# Mutating a minibinder against an Odoribacteraceae sigma-70 factor

The starting design is an 88-residue helical minibinder against an RNA polymerase sigma-70 factor from Odoribacteraceae. All structures and binding changes here are computed predictions, not observations.

Target: MSRDEELIEQLNCKYVQAFRELFDRFYRYLVLYAMRWVERQETAEDIVQDLFVQVWERDTCYSSYYGFKNFLYNSVKNASLDYLKHKEVEGKYIKYTILHAESGEEPELEIMENEIYRRLYQVLDELPKRCKEVFKYYLEGKKNKEIAELLQISELTVKTQKRNAINYIRERLGALYVLYALFRAGFM

Starting design: SQEELDRLLIREFMIILSGAQEEGDFEKYEKMVKRLLKKFGYVSGKAAEIMFSLLDTLEEEIGSDNEEARKFVDRVKKAIDEVYRANQ

Structure prediction before any mutation:
Amino acid sequence: MSRDEELIEQLNCKYVQAFRELFDRFYRYLVLYAMRWVERQETAEDIVQDLFVQVWERDTCYSSYYGFKNFLYNSVKNASLDYLKHKEVEGKYIKYTILHAESGEEPELEIMENEIYRRLYQVLDELPKRCKEVFKYYLEGKKNKEIAELLQISELTVKTQKRNAINYIRERLGALYVLYALFRAGFM
Amino acid sequence: SQEELDRLLIREFMIILSGAQEEGDFEKYEKMVKRLLKKFGYVSGKAAEIMFSLLDTLEEEIGSDNEEARKFVDRVKKAIDEVYRANQ
């Protein structure tokens, strides 16, 4: 029996340590996955946190590690789409996004975008702590002044750290990834 | 709104270009672009400008000596222009 399958057996027995390990392992990636549909990281985090509360509270037994992983990703997708449906009066973009996601007719693009996100955030994790913190706020759409206040540093330091992050992303992943990050931050 | 549709088109286009850059199978990714354009059926002037700029970035990143990348960029620009003109 593999280590991963042992974790699922322990989760089914309600062992807190197994739950914590699975939460820590999946949390960040599920948040990134949710952000394919919801723009705000705070909202994506709420969705993922609510999912793990349900995992703990339900008496569901998971049959395998791969089955559990698929359950988590499908649940985040469905919850993200449900969030968008409650926003349906806000515009065509939300309706279009829901229709395409529910159709399942473009799995290749979903897989490709998930890989872009995964690579981008892996590279961001390689950055020095302060640089990573600045750039993560920037990706949320926060202005330089706002970031400076949150981190208690100068606006000049914010600008320098953003430049350092962009240069690193360009070096590691290329200009298209920089443009993608800027697009997601609302710059384009 | 048109701005929202433009952003969705550009988002999917950027995903396709990233794949083309990574794999270099330009025939595959040209087909994906054409399917994307057919799905939307419309490209605004603003969206076309952004998409052309992204193609120029791709060509620059791959390098001027890559004939297949240059042909891909030219063919995709033509496809975008055809959709844009068809809706004028």

The binder's first helix lies along target residues Leu109, Met112, Ile116, Tyr180 and Phe183. Its second helix meets Glu108 and Met112, and its third covers Ala175, Leu176 and Leu179.

## Valine in place of Thr57

Binder Thr57 rests against target Ala175, Leu176 and Leu179. With valine here, the binder is predicted to bind about as strongly. Valine keeps the same neighbors, suggesting that the hydroxyl matters little. The starting design remains the running best.

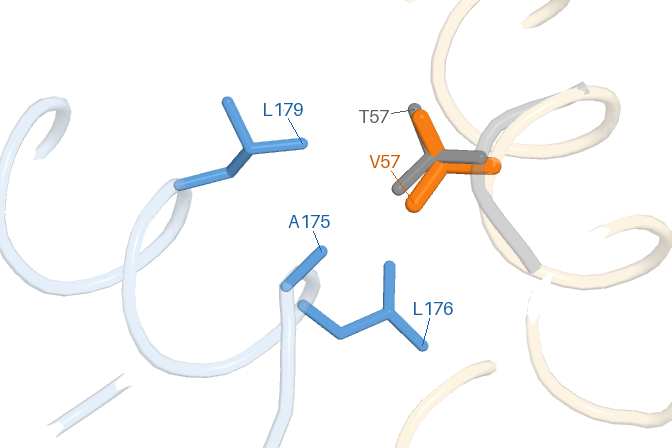
Valine in place of Thr57 near Ala175, Leu176 and Leu179, with the old side chain gray, the new orange and target residues blue. These views use one predicted model apiece and draw its polar contacts as dashes; the text goes by what most predictions agree on, which may be fewer bonds.

## Arginine in place of Ile10

Binder Ile10 lies against target Phe183. In the arginine mutant, predicted recognition is poorer than in the running best. Arginine only grazes target Met188, probably forfeiting useful nonpolar contact with the phenyl ring.

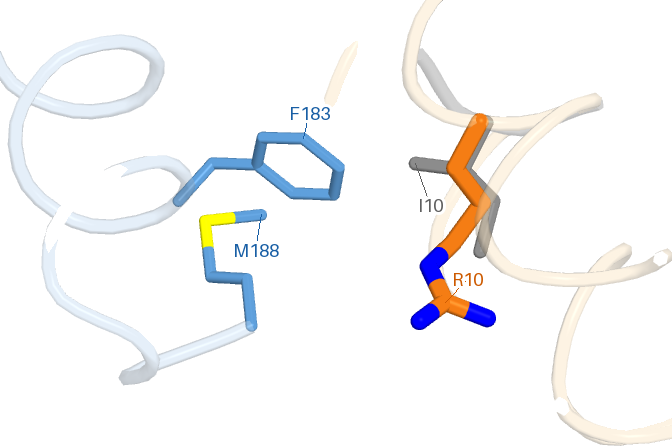
Arginine in place of Ile10, with target Phe183 and Met188.

## Glutamate in place of Leu8, methionine in place of Glu12

Binder Leu8 touches target Tyr93 and Tyr96, while Glu12 sits near the like-charged target Glu106. Following both mutations, modelled binding is enhanced, and this becomes the running best. Glu8 still touches both tyrosines, and Met12 meets target Leu109. Trading repulsion for hydrophobic contact may explain the gain, but neither mutation is tested alone.

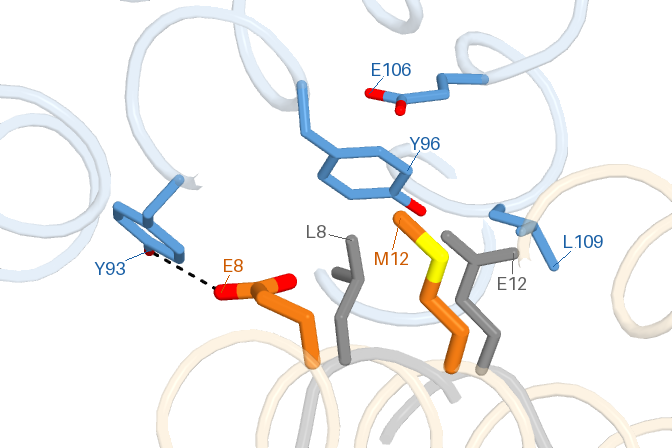
Glutamate at 8 and methionine at 12, with target Tyr93, Tyr96, Glu106 and Leu109.

## Tyrosine in place of Glu4

Binder Glu4 has no consistent partner in the running best. If tyrosine goes in, the running best is expected to be roughly matched. The ring reaches target Tyr93 and Tyr96, apparently to little benefit, and is not kept.

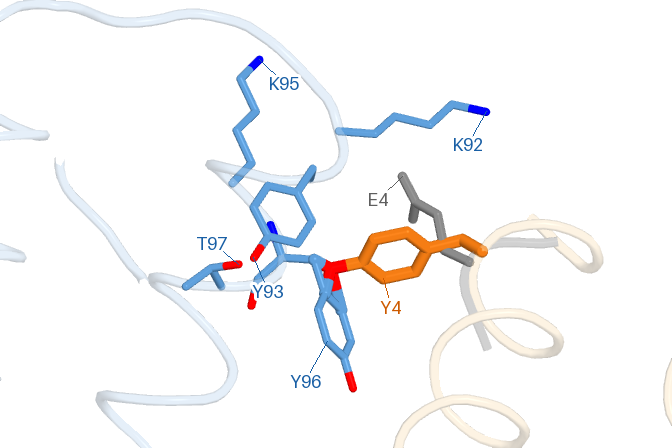
Tyrosine in place of Glu4 near target Tyr93 and Tyr96, with the old binder overlaid on the new pose.

## Asparagine in place of Arg11, leucine in place of Glu22

Binder Arg11 forms a salt bridge with target Glu113 and touches Phe183, near the like charges of Arg36 and Arg184. Binder Glu22 pairs with target Arg119. Computationally, the double mutant compares unfavorably with the running best. Asn11 retains only Phe183, and Leu22 scarcely reaches Arg119. Either lost pairing could contribute.

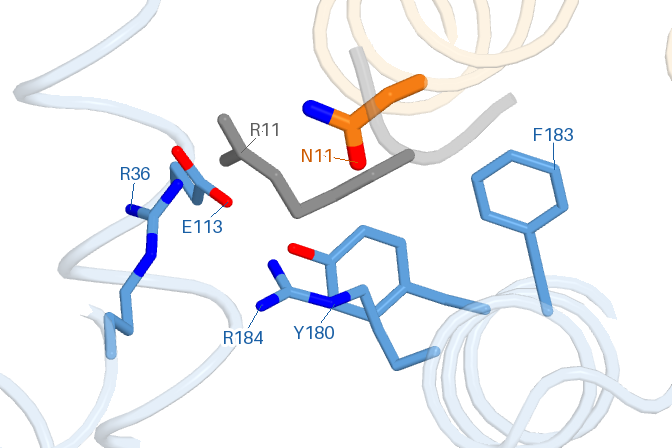
Asparagine in place of Arg11, with target Glu113, Phe183 and Arg184.

## Lysine in place of Arg11

Binder Arg11 spans target Glu113 and Phe183. The lysine mutant is predicted to bind less tightly than the running best. Lysine touches Phe183 but makes no bridge to Glu113, so positive charge alone seems insufficient.

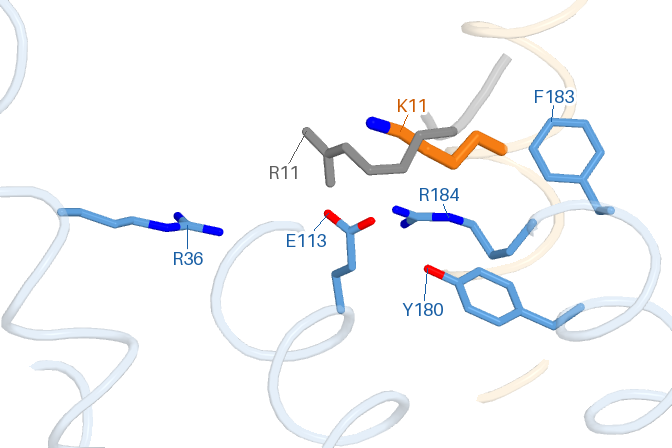
Lysine in place of Arg11, with target Glu113, Phe183 and Arg184.

## Asparagine in place of Glu22, arginine in place of Lys39

Binder Glu22 pairs with target Arg119, and Lys39 hydrogen-bonds to target His100. So mutated, the binder is expected to bind about as strongly, and the running best stands. Asn22 hydrogen-bonds to target Arg119 and Tyr177, perhaps replacing the salt bridge, while Arg39 only brushes Glu106.

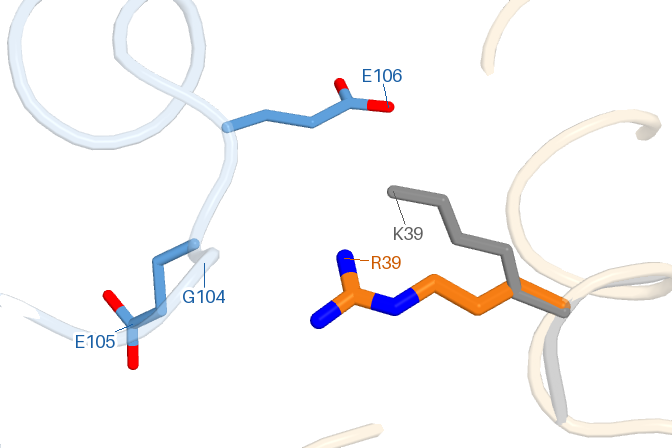
Arginine in place of Lys39 near target Glu105 and Glu106, with the old binder overlaid on the new pose.

## Asparagine in place of Arg11

Binder Arg11, the partner of target Glu113 and Phe183, now changes to asparagine alone. Predicted recognition is poorer than in the running best. Asparagine touches Phe183 and this time hydrogen-bonds to Glu113, but its small amide may fill the site less well. This mutation could account for the earlier double mutant's loss.

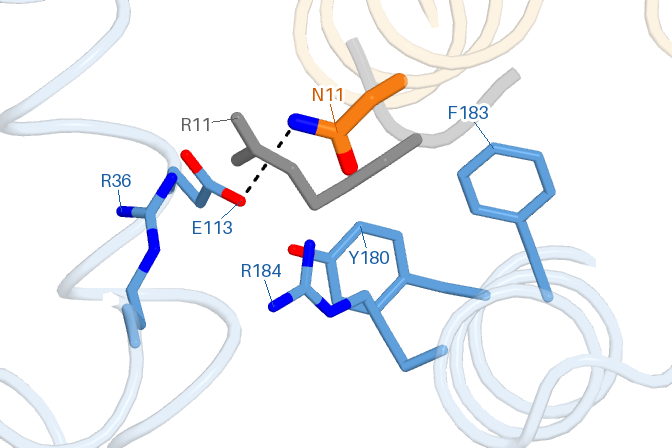
Asparagine in place of Arg11, with target Glu113, Tyr180 and Phe183.

## Phenylalanine in place of Leu54

Binder Leu54 contacts target Leu179. With phenylalanine, modelled binding is reduced. The ring adds target Met188, but binder Arg11 loses Phe183 and Met14 loses Leu179. The extra bulk may disturb how the first helix sits.

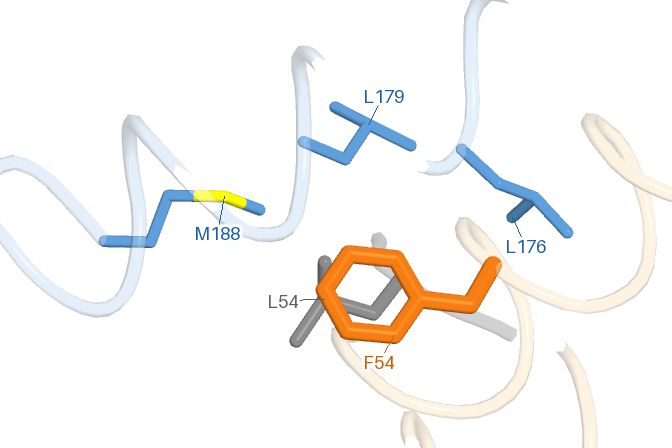
Phenylalanine in place of Leu54, with target Leu176, Leu179 and Met188.

## Valine in place of Ala20, methionine in place of Glu22

Binder Ala20 has no regular target contact, and Glu22 pairs with target Arg119. These mutations are expected to roughly match the running best, which stays. Val20 also finds no partner, while Met22 lies against Arg119, suggesting that the salt bridge is replaceable.

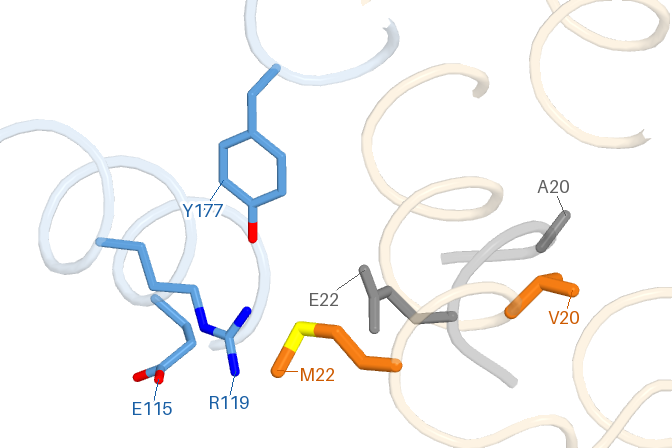
Valine at 20 and methionine at 22, with target Glu115, Arg119 and Tyr177.

## Isoleucine in place of Ser18

Binder Ser18 touches only target Ile116. Computationally, the isoleucine mutant compares favorably and becomes the running best. Isoleucine reaches Ile116, Leu176, Tyr177 and Tyr180, probably filling a hydrophobic hollow that serine leaves open. Binder Glu22 also gains a hydrogen bond to target Tyr177, and Met14 reaches Met188.

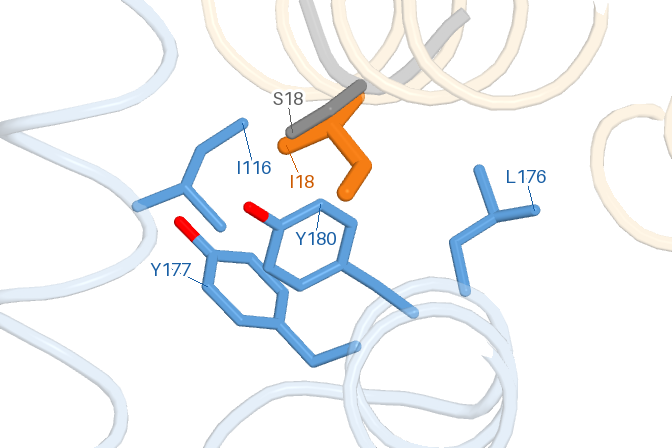
Isoleucine in place of Ser18, with target Ile116, Leu176, Tyr177 and Tyr180.

## Alanine in place of Arg7

Binder Arg7 lies on target Phe183 and hydrogen-bonds to the backbone there and at Met188. The alanine mutant is predicted to bind about as well as the running best, which is retained. Alanine hardly touches Phe183, so those hydrogen bonds appear to add little, perhaps because water can supply them.

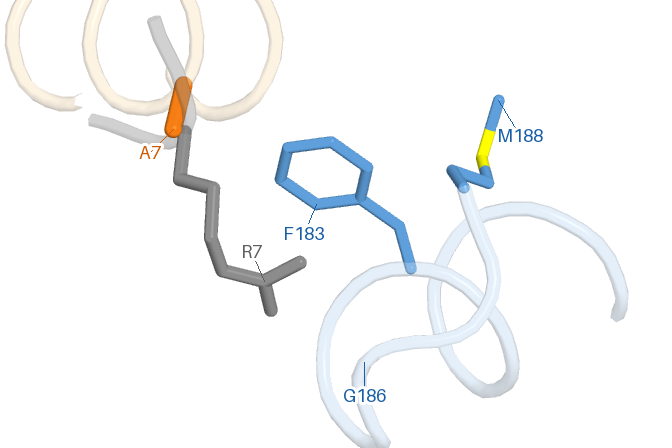
Alanine in place of Arg7, with target Phe183, Gly186 and Met188.

## Tyrosine in place of Met32

Binder Met32 contacts target Glu108 and Met112. With tyrosine, the binder is expected to bind about as strongly, so methionine stays. Tyrosine hydrogen-bonds to Glu108 but gives up Met112, possibly an even trade.

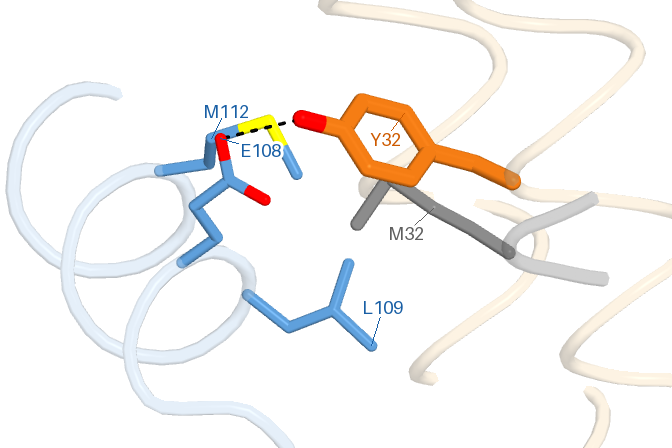
Tyrosine in place of Met32, with target Glu108, Leu109 and Met112.

## Glycine in place of Arg7, alanine in place of Tyr29

Binder Arg7 engages target Phe183 and Met188, and Tyr29 touches target Met112. In this mutant, predicted recognition is about equal to that of the running best, which stands. Gly7 merely grazes Phe183, Ala29 has no steady partner, and binder Arg11 loses Phe183. The contacts do not explain why this costs so little.

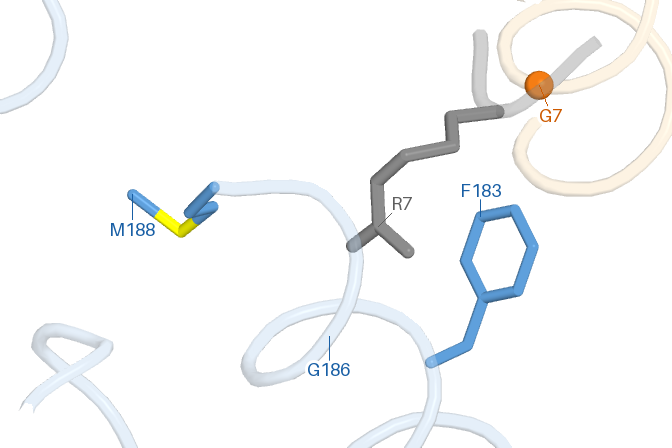
Glycine in place of Arg7, with target Phe183, Gly186 and Met188.

## Isoleucine in place of Met14, asparagine in place of Lys39

Binder Met14 touches target Leu179, Tyr180, Phe183 and Met188, while Lys39 now just skims target Glu106. Following both mutations, modelled binding is little altered, and neither is kept. Ile14 retains the two aromatic partners, which may suffice, and Asn39 hydrogen-bonds to target Glu105.

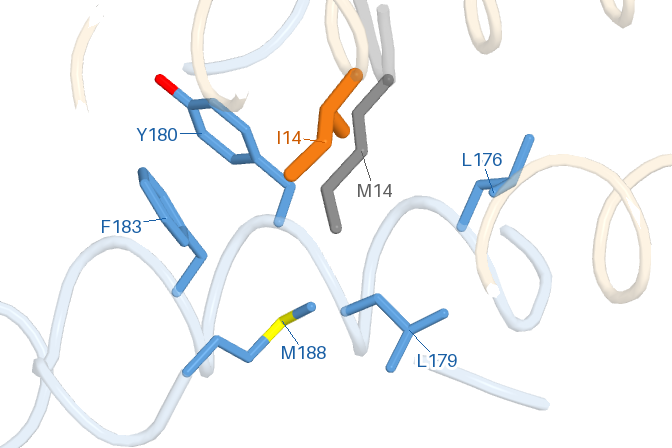
Isoleucine in place of Met14, with target Leu179, Tyr180, Phe183 and Met188.

## Histidine in place of Arg11, alanine in place of Leu58

Binder Arg11 engages target Glu113 and Phe183, and Leu58 touches target Leu176. With both replaced, the running best is expected to be roughly matched, and it stays. Ala58 still meets Leu176. His11 hydrogen-bonds to Glu113 and lies against Tyr180 and Phe183. Like arginine, it may offer a broad, flat polar group that lysine and asparagine lack, though histidine is not tested alone.

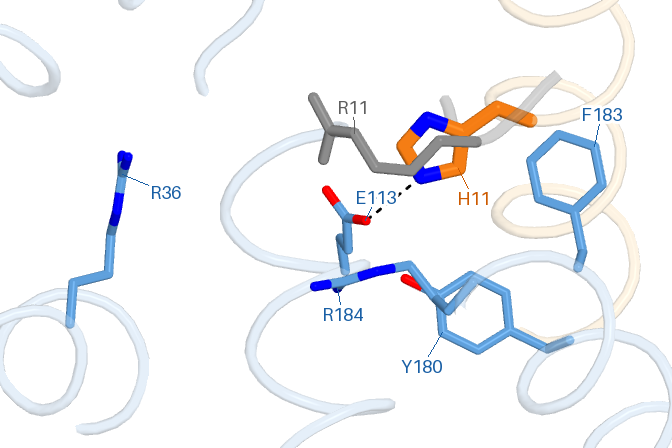
Histidine in place of Arg11, with target Glu113, Tyr180 and Phe183.

## What this target wants

The overall best carries glutamate in place of Leu8, methionine in place of Glu12 and isoleucine in place of Ser18. It is predicted to bind far better than the start, with a confidently modelled interface.

Final design: SQEELDRELIRMFMIILIGAQEEGDFEKYEKMVKRLLKKFGYVSGKAAEIMFSLLDTLEEEIGSDNEEARKFVDRVKKAIDEVYRANQ

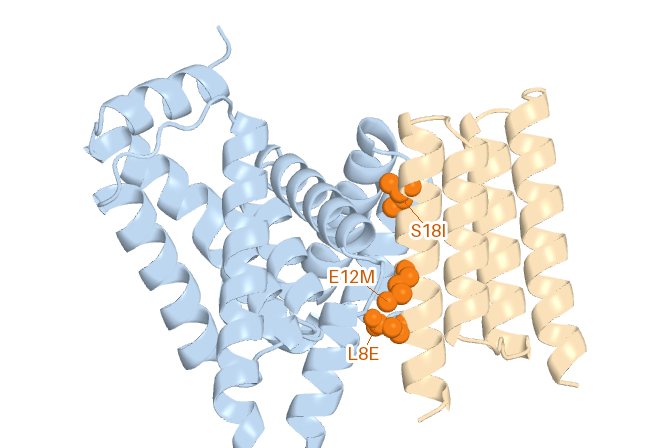
The final complex, with the target pale blue, the binder pale orange and side chains that differ from the start as orange spheres.

The predictions favor a largely hydrophobic face on the binder's first helix: isoleucine at 18 between target Ile116, Leu176, Tyr177 and Tyr180, nonpolar side chains at 10 and 14 against Phe183, and probably methionine at 12 against Leu109. Binder Ile15 and Ile16, never varied, complete this face. Position 11 suits arginine, or possibly histidine, reaching target Glu113. On the third helix, leucine at 54 and threonine or valine at 57 cover target Leu179.

Binder positions 4, 7, 22, 29, 32, 39 and 58 tolerate some change, though several vary only in pairs. The predictions disfavor arginine at 10, lysine or asparagine at 11, phenylalanine at 54, and possibly an acid at 12 beside target Glu106.